Tuning an antibody against a bacterial cytoskeletal protein

The surface this antibody Fv covers begins at the target's N-terminus, a stretch rich in charged residues, and continues onto a neighbouring patch of hydrophobic side chains. The target is a polymer-forming cytoskeletal protein from bacteria. Every structure and outcome here is a prediction, with no measured affinity behind it.

The target sequence: MRIKSEDITIISETSSLEGKLKMPGDVIIMGSFKGSIISRTLEIFKDGKAFGSIEAENVTIAGHFEGELACSGLLTIAKTGTVKGRVAYVALSVERGGLLDAEIFQLESTDTKLIPFDRKKPHTEK

The starting antibody: VH: QVHLQQSGAELMKPGASVKISCKATGYKFREFIIEWVKQRPGHGLEWLGEIFPLLDVTHYNEKFKGKATFTTDTSSNTAYMQLSSLTSEDSAVYYCSRDFDKDFRAYWGQGTSVTVSS VL: DIVMTQATPSIPVTPGESVSISCRSNKSLLDSNGRTDLYWFLQRPGQSPRLLIFRVSNRASGVPDRFSGSGSGTAFTLRISRVEAADVGIYFCLQDTKEGMTFGAGTKLELK

Predicted starting complex, target first:
């Protein structure tokens, strides 16, 4: 299916944005963002930084994220990526060189709901 | 200030290949989709497809799959279209166009004439 | 596939007249978000296309208010009041959906 550019939100590499983004489509962070994002997909490019909370289906981190991340599909941490804080995921891929310094919680493989973090029940260590 | 500069006219023989360039200035090249459009007298305008440089994603009109190939060079802010196995049907003016921005501004290159002669 | 039809290939006009150019699609262009990505372009002789109207009825920057667009679903109209010599050229409609882009064949506006 063809992607229309209006379904993609880009925070450009020279931009710094603070707030709440609720987008039905895809978000790409090349610059700096602080706050919350709800989107279908999220990608943080290698020079991109995001702080706060993210809720998305598929997430790729090649830059820096710190905060709470809920990923209802595949979370990928690329070789240049750093993730700190708390992470909920259904599927996880960490490339060699990627840094994951977070509490992790594996979600049930259901495709319809994101469950908020519960600090009283961290994910099992297995 | 946005400008798309296309390469010059090409006179080609049947069976050859040609590569047309589209150099972009005045905006963040990677952040916009580049469309390719063919114009022949009597056939109007035909969309060939597009490339999104940021994600290196292409979409081709099925009619032109195998005929046209899109690439970009982000270091030179240049998009390319290659046409292969040229025939007289490929004689046309080809445009690159930058997709609309949020203010719905559209920009087109000046066009590149390709003439295929026997 | 979405097919765009401009039934009239040429319209001769006298400066000062008003003219309407029609464009029809074989499928509704109304998307699930209530948007209609129907555009009008002018190509003057020897020039690249220039955007006039976006999303049915919105004038692009720098386009005089004597140009207006209307329509919905499958039928669309570009109206030009008080035509000027500079308006000579070919007018295309364009649909831009997730299925791809298709253009109408164009309507040439010529001075009598």
């Amino acid at each position: 299916m063809r992607i229309k550019s209006e379904d993609i939100t880009i925070i450009s590499e020279t931009s710094s944005l603070e707030g709440k983004l609720k987008m039905p489509g895809d978000v790409i962070i090349m610059g700096s963002f602080k706050g919350s994002i709800i989107s279908r997909t999220l990608e943080i490019f290698k020079d991109g930084k995001a702080f706060g909370s993210i809720e998305a289906e598929n997430v790729t981190i090649a830059g820096h994220f710190e905060g709470e991340l809920a990923c209802s599909g595949l979370l990928t941490i690329a070789k240049t990526g750093t993730v700190k804080g708390r992470v909920a995921y259904v599927a996880l891929s960490v490339e060699r060189g990627g840094l994951l310094d977070a509490e992790i919680f594996q979600l049930e493989s259901t495709d319809t709901k994101l469950i908020p973090f519960d600090r009283k029940k961290p994910h099992t260590e297995k | 200030q946005v400008h798309l500069q296309q390469s010059g006219a090409e006179l080609m023989k049947p069976g050859a290949s040609v590569k047309i360039s589209c150099k972009a200035t005045g905006y963040k090249f990677r952040e916009f989709i580049i469309e390719w459009v063919k114009q022949r007298p009597g056939h109007g305008l035909e969309w060939l497809g597009e490339i999104f440089p940021l994600l290196d994603v292409t979409h081709y009109n099925e009619k032109f799959k195998g005929k046209a190939t899109f690439t970009t060079d982000t270091s030179s802010n240049t998009a390319y279209m290659q046409l292969s196995s040229l025939t007289s049907e490929d004689s046309a003016v080809y445009y690159c166009s930058r997709d609309f921005d949020k203010d719905f501004r559209a920009y087109w290159g000046q066009g590149t004439s390709v003439t295929v002669s026997s | 596939d979405i097919v765009m039809t401009q039934a009239t290939p040429s319209i001769p006009v006298t400066p000062g007249e008003s003219v309407s150019i029609s464009c029809r699609s074989n499928k509704s262009l109304l998307d699930s978000n209530g948007r209609t990505d129907l555009y009008w372009f002018l190509q003057r002789p020897g020039q690249s296309p220039r955007l006039l109207i976006f999303r049915v009825s919105n004038r692009a920057s720098g386009v005089p208010d004597r140009f207006s667009g209307s329509g919905s679903g499958t039928a669309f109209t570009l109206r030009i009041s008080r035509v000027e010599a500079a308006d000579v050229g070919i007018y295309f409609c364009l649909q831009d959906t997730k299925e791809g882009m298709t253009f109408g064949a164009g309507t040439k506006l010529e001075l009598k």

H: and L: mark the heavy and light chains, each numbered sequentially, and residues without a prefix belong to the target. Each mutant is built on the working design, the best so far, and compared with it.

In H:E31F/H:I33V/H:A106W/L:G100A, the outgoing H:Glu31 lies against Ile10 and Met30 and hydrogen-bonds to Ser12. H:Ile33 grazes Ile3 and Ser5, L:Gly100 grazes Arg2, and H:Ala106 makes no lasting contact. Does predicted binding go up, down or stay flat? Up. H:Phe31 gives up the hydrogen bond but rests on Ile10 and Met30, while H:Val33 settles against Ile3 and Ser5. A ring plausibly suits that greasy patch better than a carboxylate, though no substitution is tested alone. This becomes the working design.

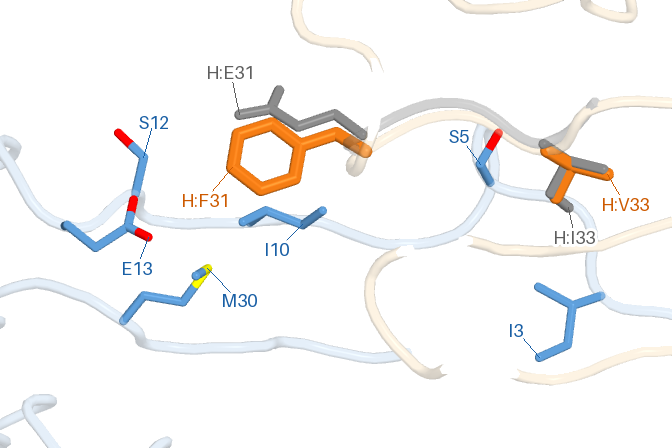
H:E31F and H:I33V near Ile3, Ser5, Ile10 and Met30, with the old binder laid onto the new pose, old side chains gray, new ones orange and target residues blue. The close-ups each come from a single predicted structure, whose polar contacts are dashed; the text counts only contacts that most of the models share.

H:F32H/H:D101K/L:R55K replaces a light touch on Ser5, an aspartate that hydrogen-bonds to Ser5 and the Glu6 backbone, and an arginine paired with Glu6. Which way does modelled binding move, if at all? Sharply downward. L:Lys55 keeps the salt bridge, but H:Lys101 merely leans on Ser5, and neighbouring H:Lys102 loses its bonds to the target backbone. The disrupted CDR-H3 network is a likely cause.

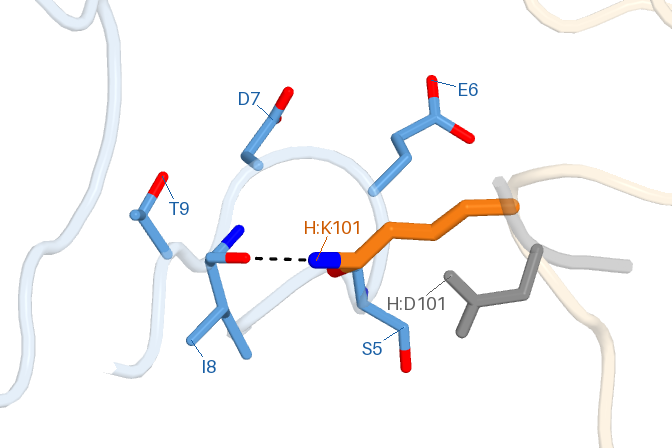
H:D101K beside Ser5, Glu6 and Asp7.

H:F32W/H:F52I/H:L55M/H:D56E mainly concerns CDR-H2, where H:Phe52 covers Ile3 and Ile8 and H:Leu55 covers Ile28 and Phe45. H:Phe32 skims Ser5, and H:Asp56 has no regular partner. Is this positive, negative or null for predicted affinity? Strongly negative, most likely. H:Trp32 gains contact with Ser5, but H:Ile52 hardly reaches its isoleucines and H:Met55 lets go of Phe45, suggesting that hydrophobic coverage has thinned.

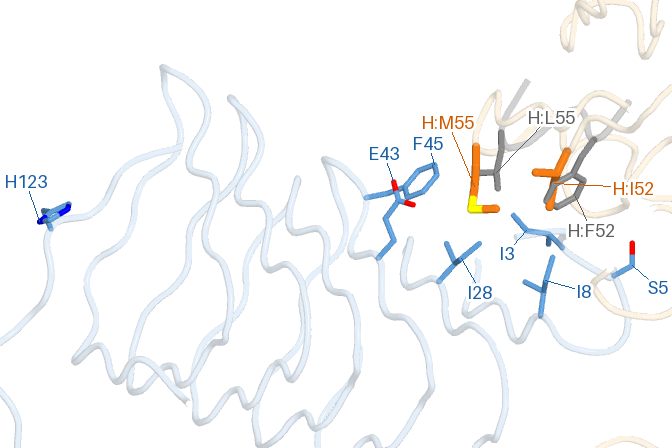
H:L55M and H:F52I among Ile3, Ile8, Ile28 and Phe45.

H:His59 sits against Met1 and Arg2 and hydrogen-bonds to the Met1 backbone. Is H:H59M a neutral change in the model? Yes, about neutral. Methionine keeps the packing without the hydrogen bond, and H:Asp99 picks up a salt bridge to Arg2. That hydrogen bond seems dispensable or compensated, and the working design keeps histidine.

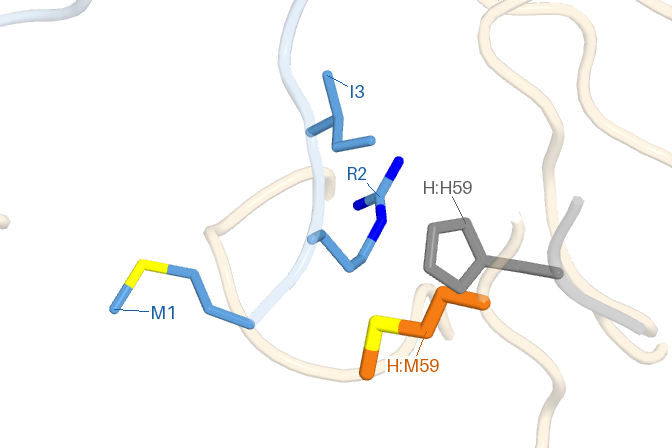
H:H59M next to Met1, Arg2 and Ile3.

H:R30Y/H:F32L/H:F100G changes an arginine paired with Glu13, the ring skimming Ser5 and a ring lying against Glu6. Would it leave predicted binding unaffected? No, binding would drop steeply. H:Tyr30 finds no partner, H:Gly100 scarcely meets the target, and H:Asp101 loses Ser5 and Glu6. Both the missing salt bridge and a floppier CDR-H3 could contribute.

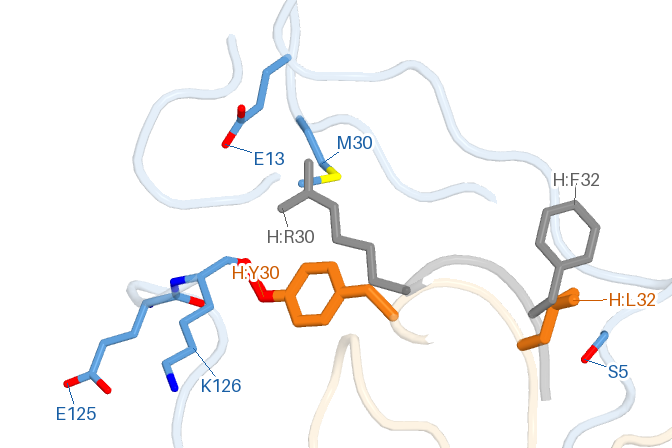
H:R30Y and H:F32L with Ser5, Glu13 and Met30.

H:F31W enlarges the ring resting on Ile10 and Met30. Is computed binding up, down or flat? Down. Tryptophan touches Ile10 and Ser12 but leaves Met30, and H:Asp101 loses its hydrogen bonds. Since this substitution comes alone, it suggests that phenylalanine fits the patch better than a bulkier ring.

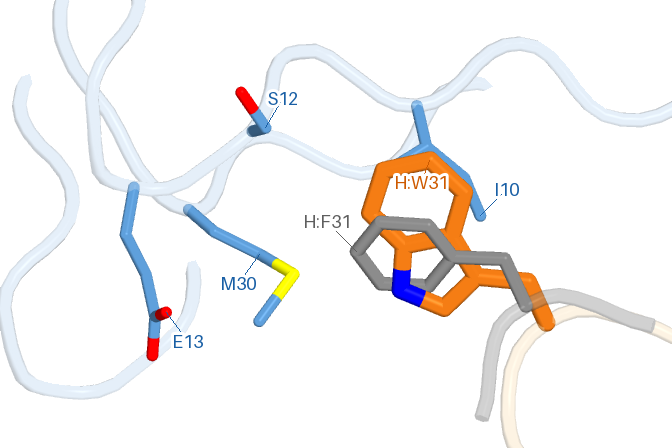
H:F31W over Ile10, Ser12 and Met30.

H:D103A/H:F104H/L:T97S alters two CDR-H3 residues with no lasting target contact, plus L:Thr97, whose backbone bonds to Arg2. In which direction, if any, does predicted binding change? Upward. L:Ser97 only brushes Lys4, and the new heavy-chain residues still stay off the target. Nearby, H:Asp99 takes over Ser5 from H:Asp101, and H:Phe100 forms a backbone hydrogen bond with Glu6. The loop may sit better, though direct contacts do not explain the gain. All three substitutions join the working design.

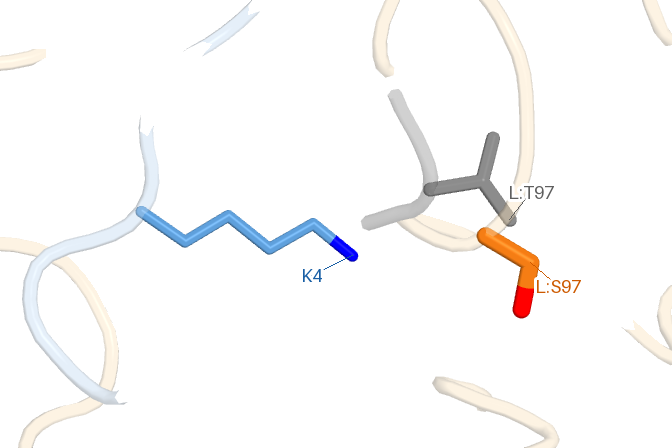
L:T97S near Lys4, with the old binder laid onto the new pose.

H:F32Y/H:D56G/H:D99I/L:M101I includes H:Asp99, now bonded to both the side chain and backbone of Ser5. H:Phe32 also meets Ser5, while H:Asp56 and L:Met101 graze His123 and Arg2 respectively. Does it rate positive, negative or null for expected affinity? Very negative, most likely. The antibody can no longer be placed reliably, so there are no new contacts to read. Isoleucine's side chain cannot hydrogen-bond to Ser5, which is one possible reason.

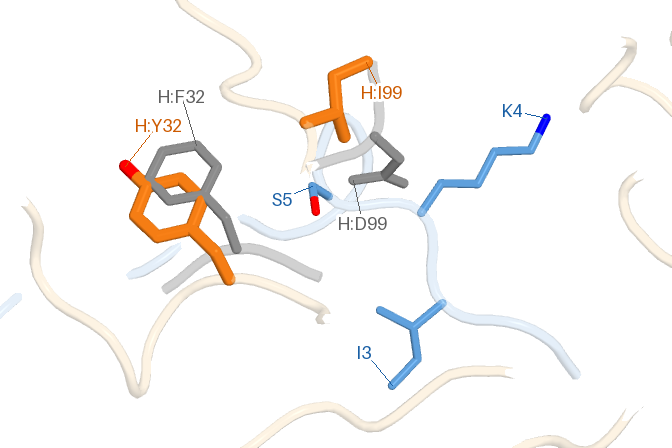
H:D99I and H:F32Y around Ile3, Lys4 and Ser5.

H:L55M/H:D99E/L:D37E changes the leucine touching Ile28, Phe45, Arg119 and His123, and lengthens the aspartates holding Ser5 and Lys4. Is it predicted to be neutral? No, it is highly detrimental, and the binding mode becomes uncertain. Every charge is preserved, so side-chain reach may matter here as well.

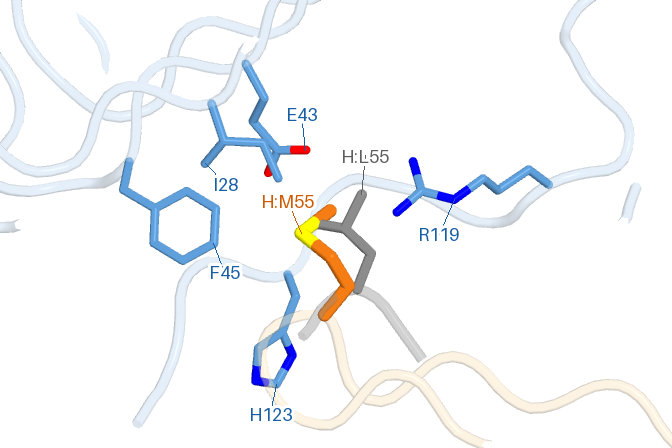
H:L55M with Ile28, Phe45, Arg119 and His123.

H:L55I/H:D99Y/L:N33D/L:D37S revisits that leucine and the partners of Ser5 and Lys4, along with L:Asn33, which skims Pro24. Would modelled binding be unaffected? No, it would fall a long way, with no dependable pose. Serine cannot form the Lys4 salt bridge and tyrosine may crowd Ser5, but their effects cannot be separated.

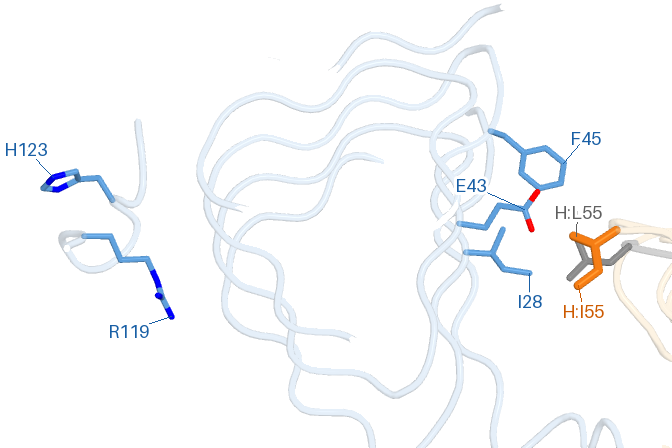
H:L55I with Ile28, Glu43 and Phe45.

H:F31Y/L:R35G/L:D37E/L:R55I touches the ring on Ile10 and Met30 and a charged light-chain cluster: L:Arg35 pairs with Glu6 and Asp7, L:Asp37 with Lys4, and L:Arg55 with Glu6. Is the prediction up, down or flat? Far down, and no convincing complex emerges. Removing both arginines plausibly leaves the target's acidic turn without its countercharges.

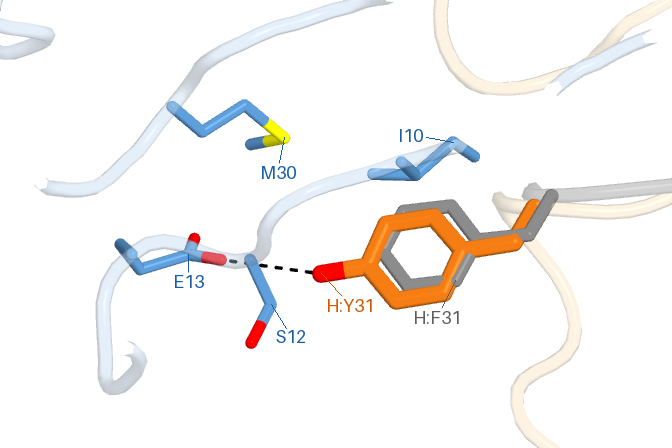
H:F31Y beside Ile10, Ser12 and Met30.

H:E35Q/H:P53Q/H:D99N converts the acids bound to Arg2 and Ser5 into amides and replaces a proline with no regular target contact. Which way does computed binding head? Downward. H:Gln35 only brushes Arg2, and H:Asn99 keeps the bond to the Ser5 side chain but not to its backbone. Those weakened polar contacts probably contribute, although losing the proline could also reshape CDR-H2.

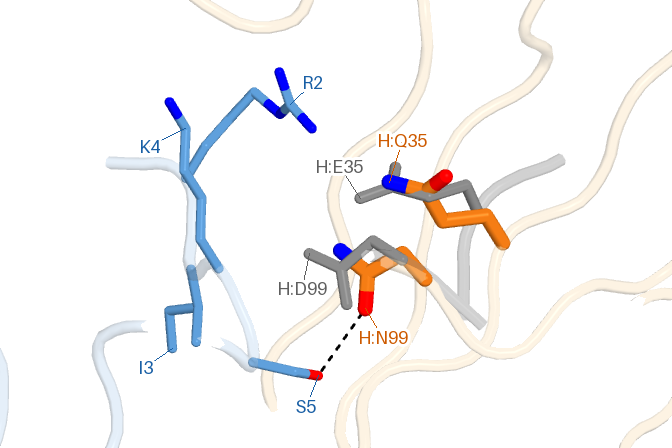
H:D99N and H:E35Q facing Arg2, Lys4 and Ser5.

H:F31K/H:D99K/H:K102T replaces the ring on Ile10 and Met30, the aspartate on Ser5, and a lysine bonded to the backbone of Glu6 and Ile8. Positive, negative or null for predicted affinity? Heavily negative, most likely, with the pose unresolved. Placing positive charge on a hydrophobic patch and near Arg2 and Lys4 could each be costly.

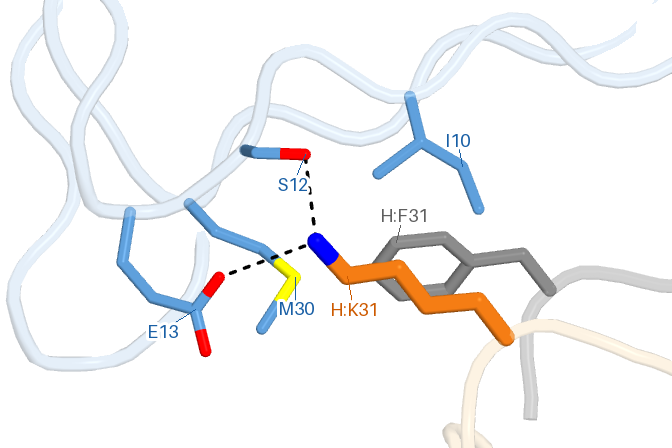
H:F31K near Ile10, Ser12 and Met30.

In H:V33F/H:L54V/H:V57N/L:M101D, H:Val33 starts against Ile3 and Lys4, with a backbone bond to Ser5, and H:Leu54 spans Ile28, Met30 and Phe45. H:Val57 touches Arg119, and L:Met101 grazes Arg2. Is the change neutral in the model? No, it is severely detrimental. H:Phe33 reaches Ile8 and L:Asp101 pairs with Arg2, but H:Glu35 loses Arg2, H:Phe52 loses Ile3, H:Val54 retains only Phe45, and H:Asn57 loses contact. The new interactions seem to displace established ones, while valine looks too short to span the patch.

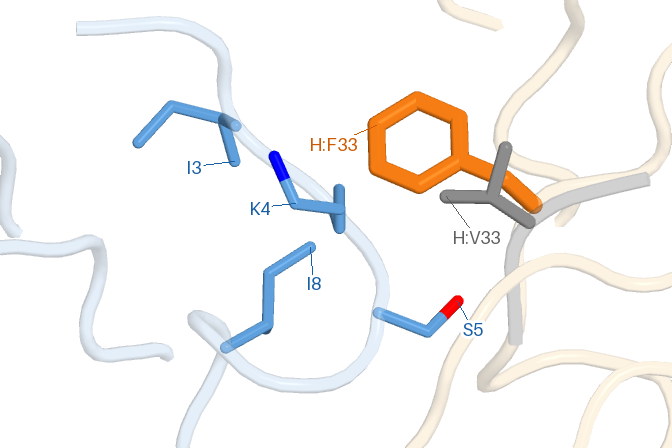
H:V33F among Ile3, Lys4, Ser5 and Ile8.

H:L55K puts a charge in place of the leucine touching Ile28, Phe45, Arg119 and His123. Would predicted binding stay as it is? No, it would rise. Lysine trades that packing for a salt bridge with Glu43. This position apparently lies at the rim of the hydrophobic patch, where a long basic side chain can reach an acid that leucine, methionine and isoleucine cannot pair with. The working design takes the lysine.

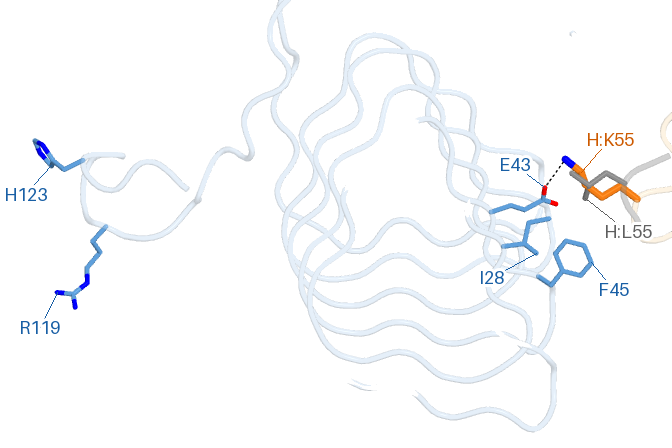
H:L55K with Glu43, Ile28 and Phe45.

H:F31I/L:R35V/L:S97Y/L:A100P changes the ring now covering Ile10, Ser12 and Met30, the arginine bridging Glu6 and Asp7, and residues brushing Lys4 and Arg2. Does modelled binding go up, down or stay flat? Down. H:Ile31 holds only Ile10, and none of the new light-chain residues maintains contact. Reduced coverage and lost salt bridges are the likely costs, and the mutant is set aside.

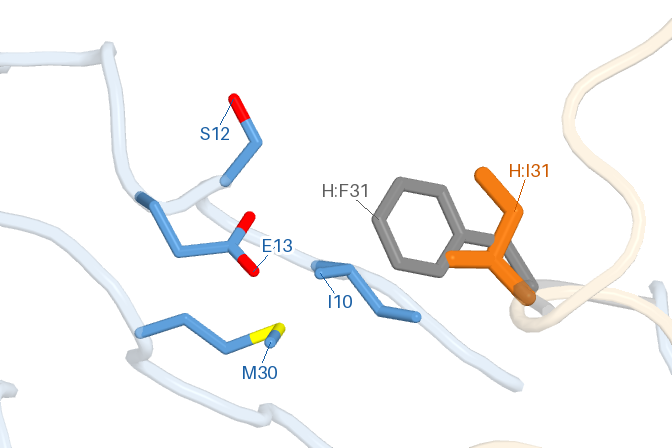
H:F31I beside Ile10, Ser12 and Met30.

The best design overall carries H:E31F/H:I33V/H:L55K/H:D103A/H:F104H/H:A106W/L:T97S/L:G100A. It has a confidently modelled interface and is predicted to bind far better than the starting antibody.

Its sequence: VH: QVHLQQSGAELMKPGASVKISCKATGYKFRFFVIEWVKQRPGHGLEWLGEIFPLKDVTHYNEKFKGKATFTTDTSSNTAYMQLSSLTSEDSAVYYCSRDFDKAHRWYWGQGTSVTVSS VL: DIVMTQATPSIPVTPGESVSISCRSNKSLLDSNGRTDLYWFLQRPGQSPRLLIFRVSNRASGVPDRFSGSGSGTAFTLRISRVEAADVGIYFCLQDSKEAMTFGAGTKLELK

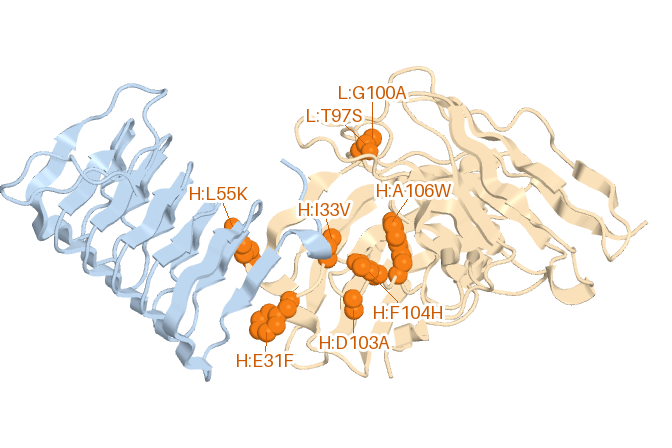
The whole final complex, with the target pale blue, the binder pale orange and side chains that differ from the start as orange spheres.

The predictions favor a binder that matches the target's N-terminal charges: H:Glu35, H:Glu50 and L:Asp96 around Arg2, L:Asp37 on Lys4, and L:Arg35 and L:Arg55 facing the acidic turn at Glu6 and Asp7. Between them, Ser5 suits the short polar side chain of H:Asp99, with H:Phe100 and H:Lys102 holding Glu6. The hydrophobic surface of Ile3, Ile8, Ile10, Ile28, Met30 and Phe45 suits H:Phe31, H:Val33, H:Phe52 and H:Leu54, flanked by H:Arg30 and H:Lys55 reaching Glu13 and Glu43.

The best-isolated lessons are to prefer phenylalanine over tryptophan at H:31 and lysine over leucine at H:55. On the less direct evidence of combined substitutions, the predictions argue against replacing H:Asp99, stripping or lengthening the light chain's charged contacts, and shrinking the side chains that cover the hydrophobic patch.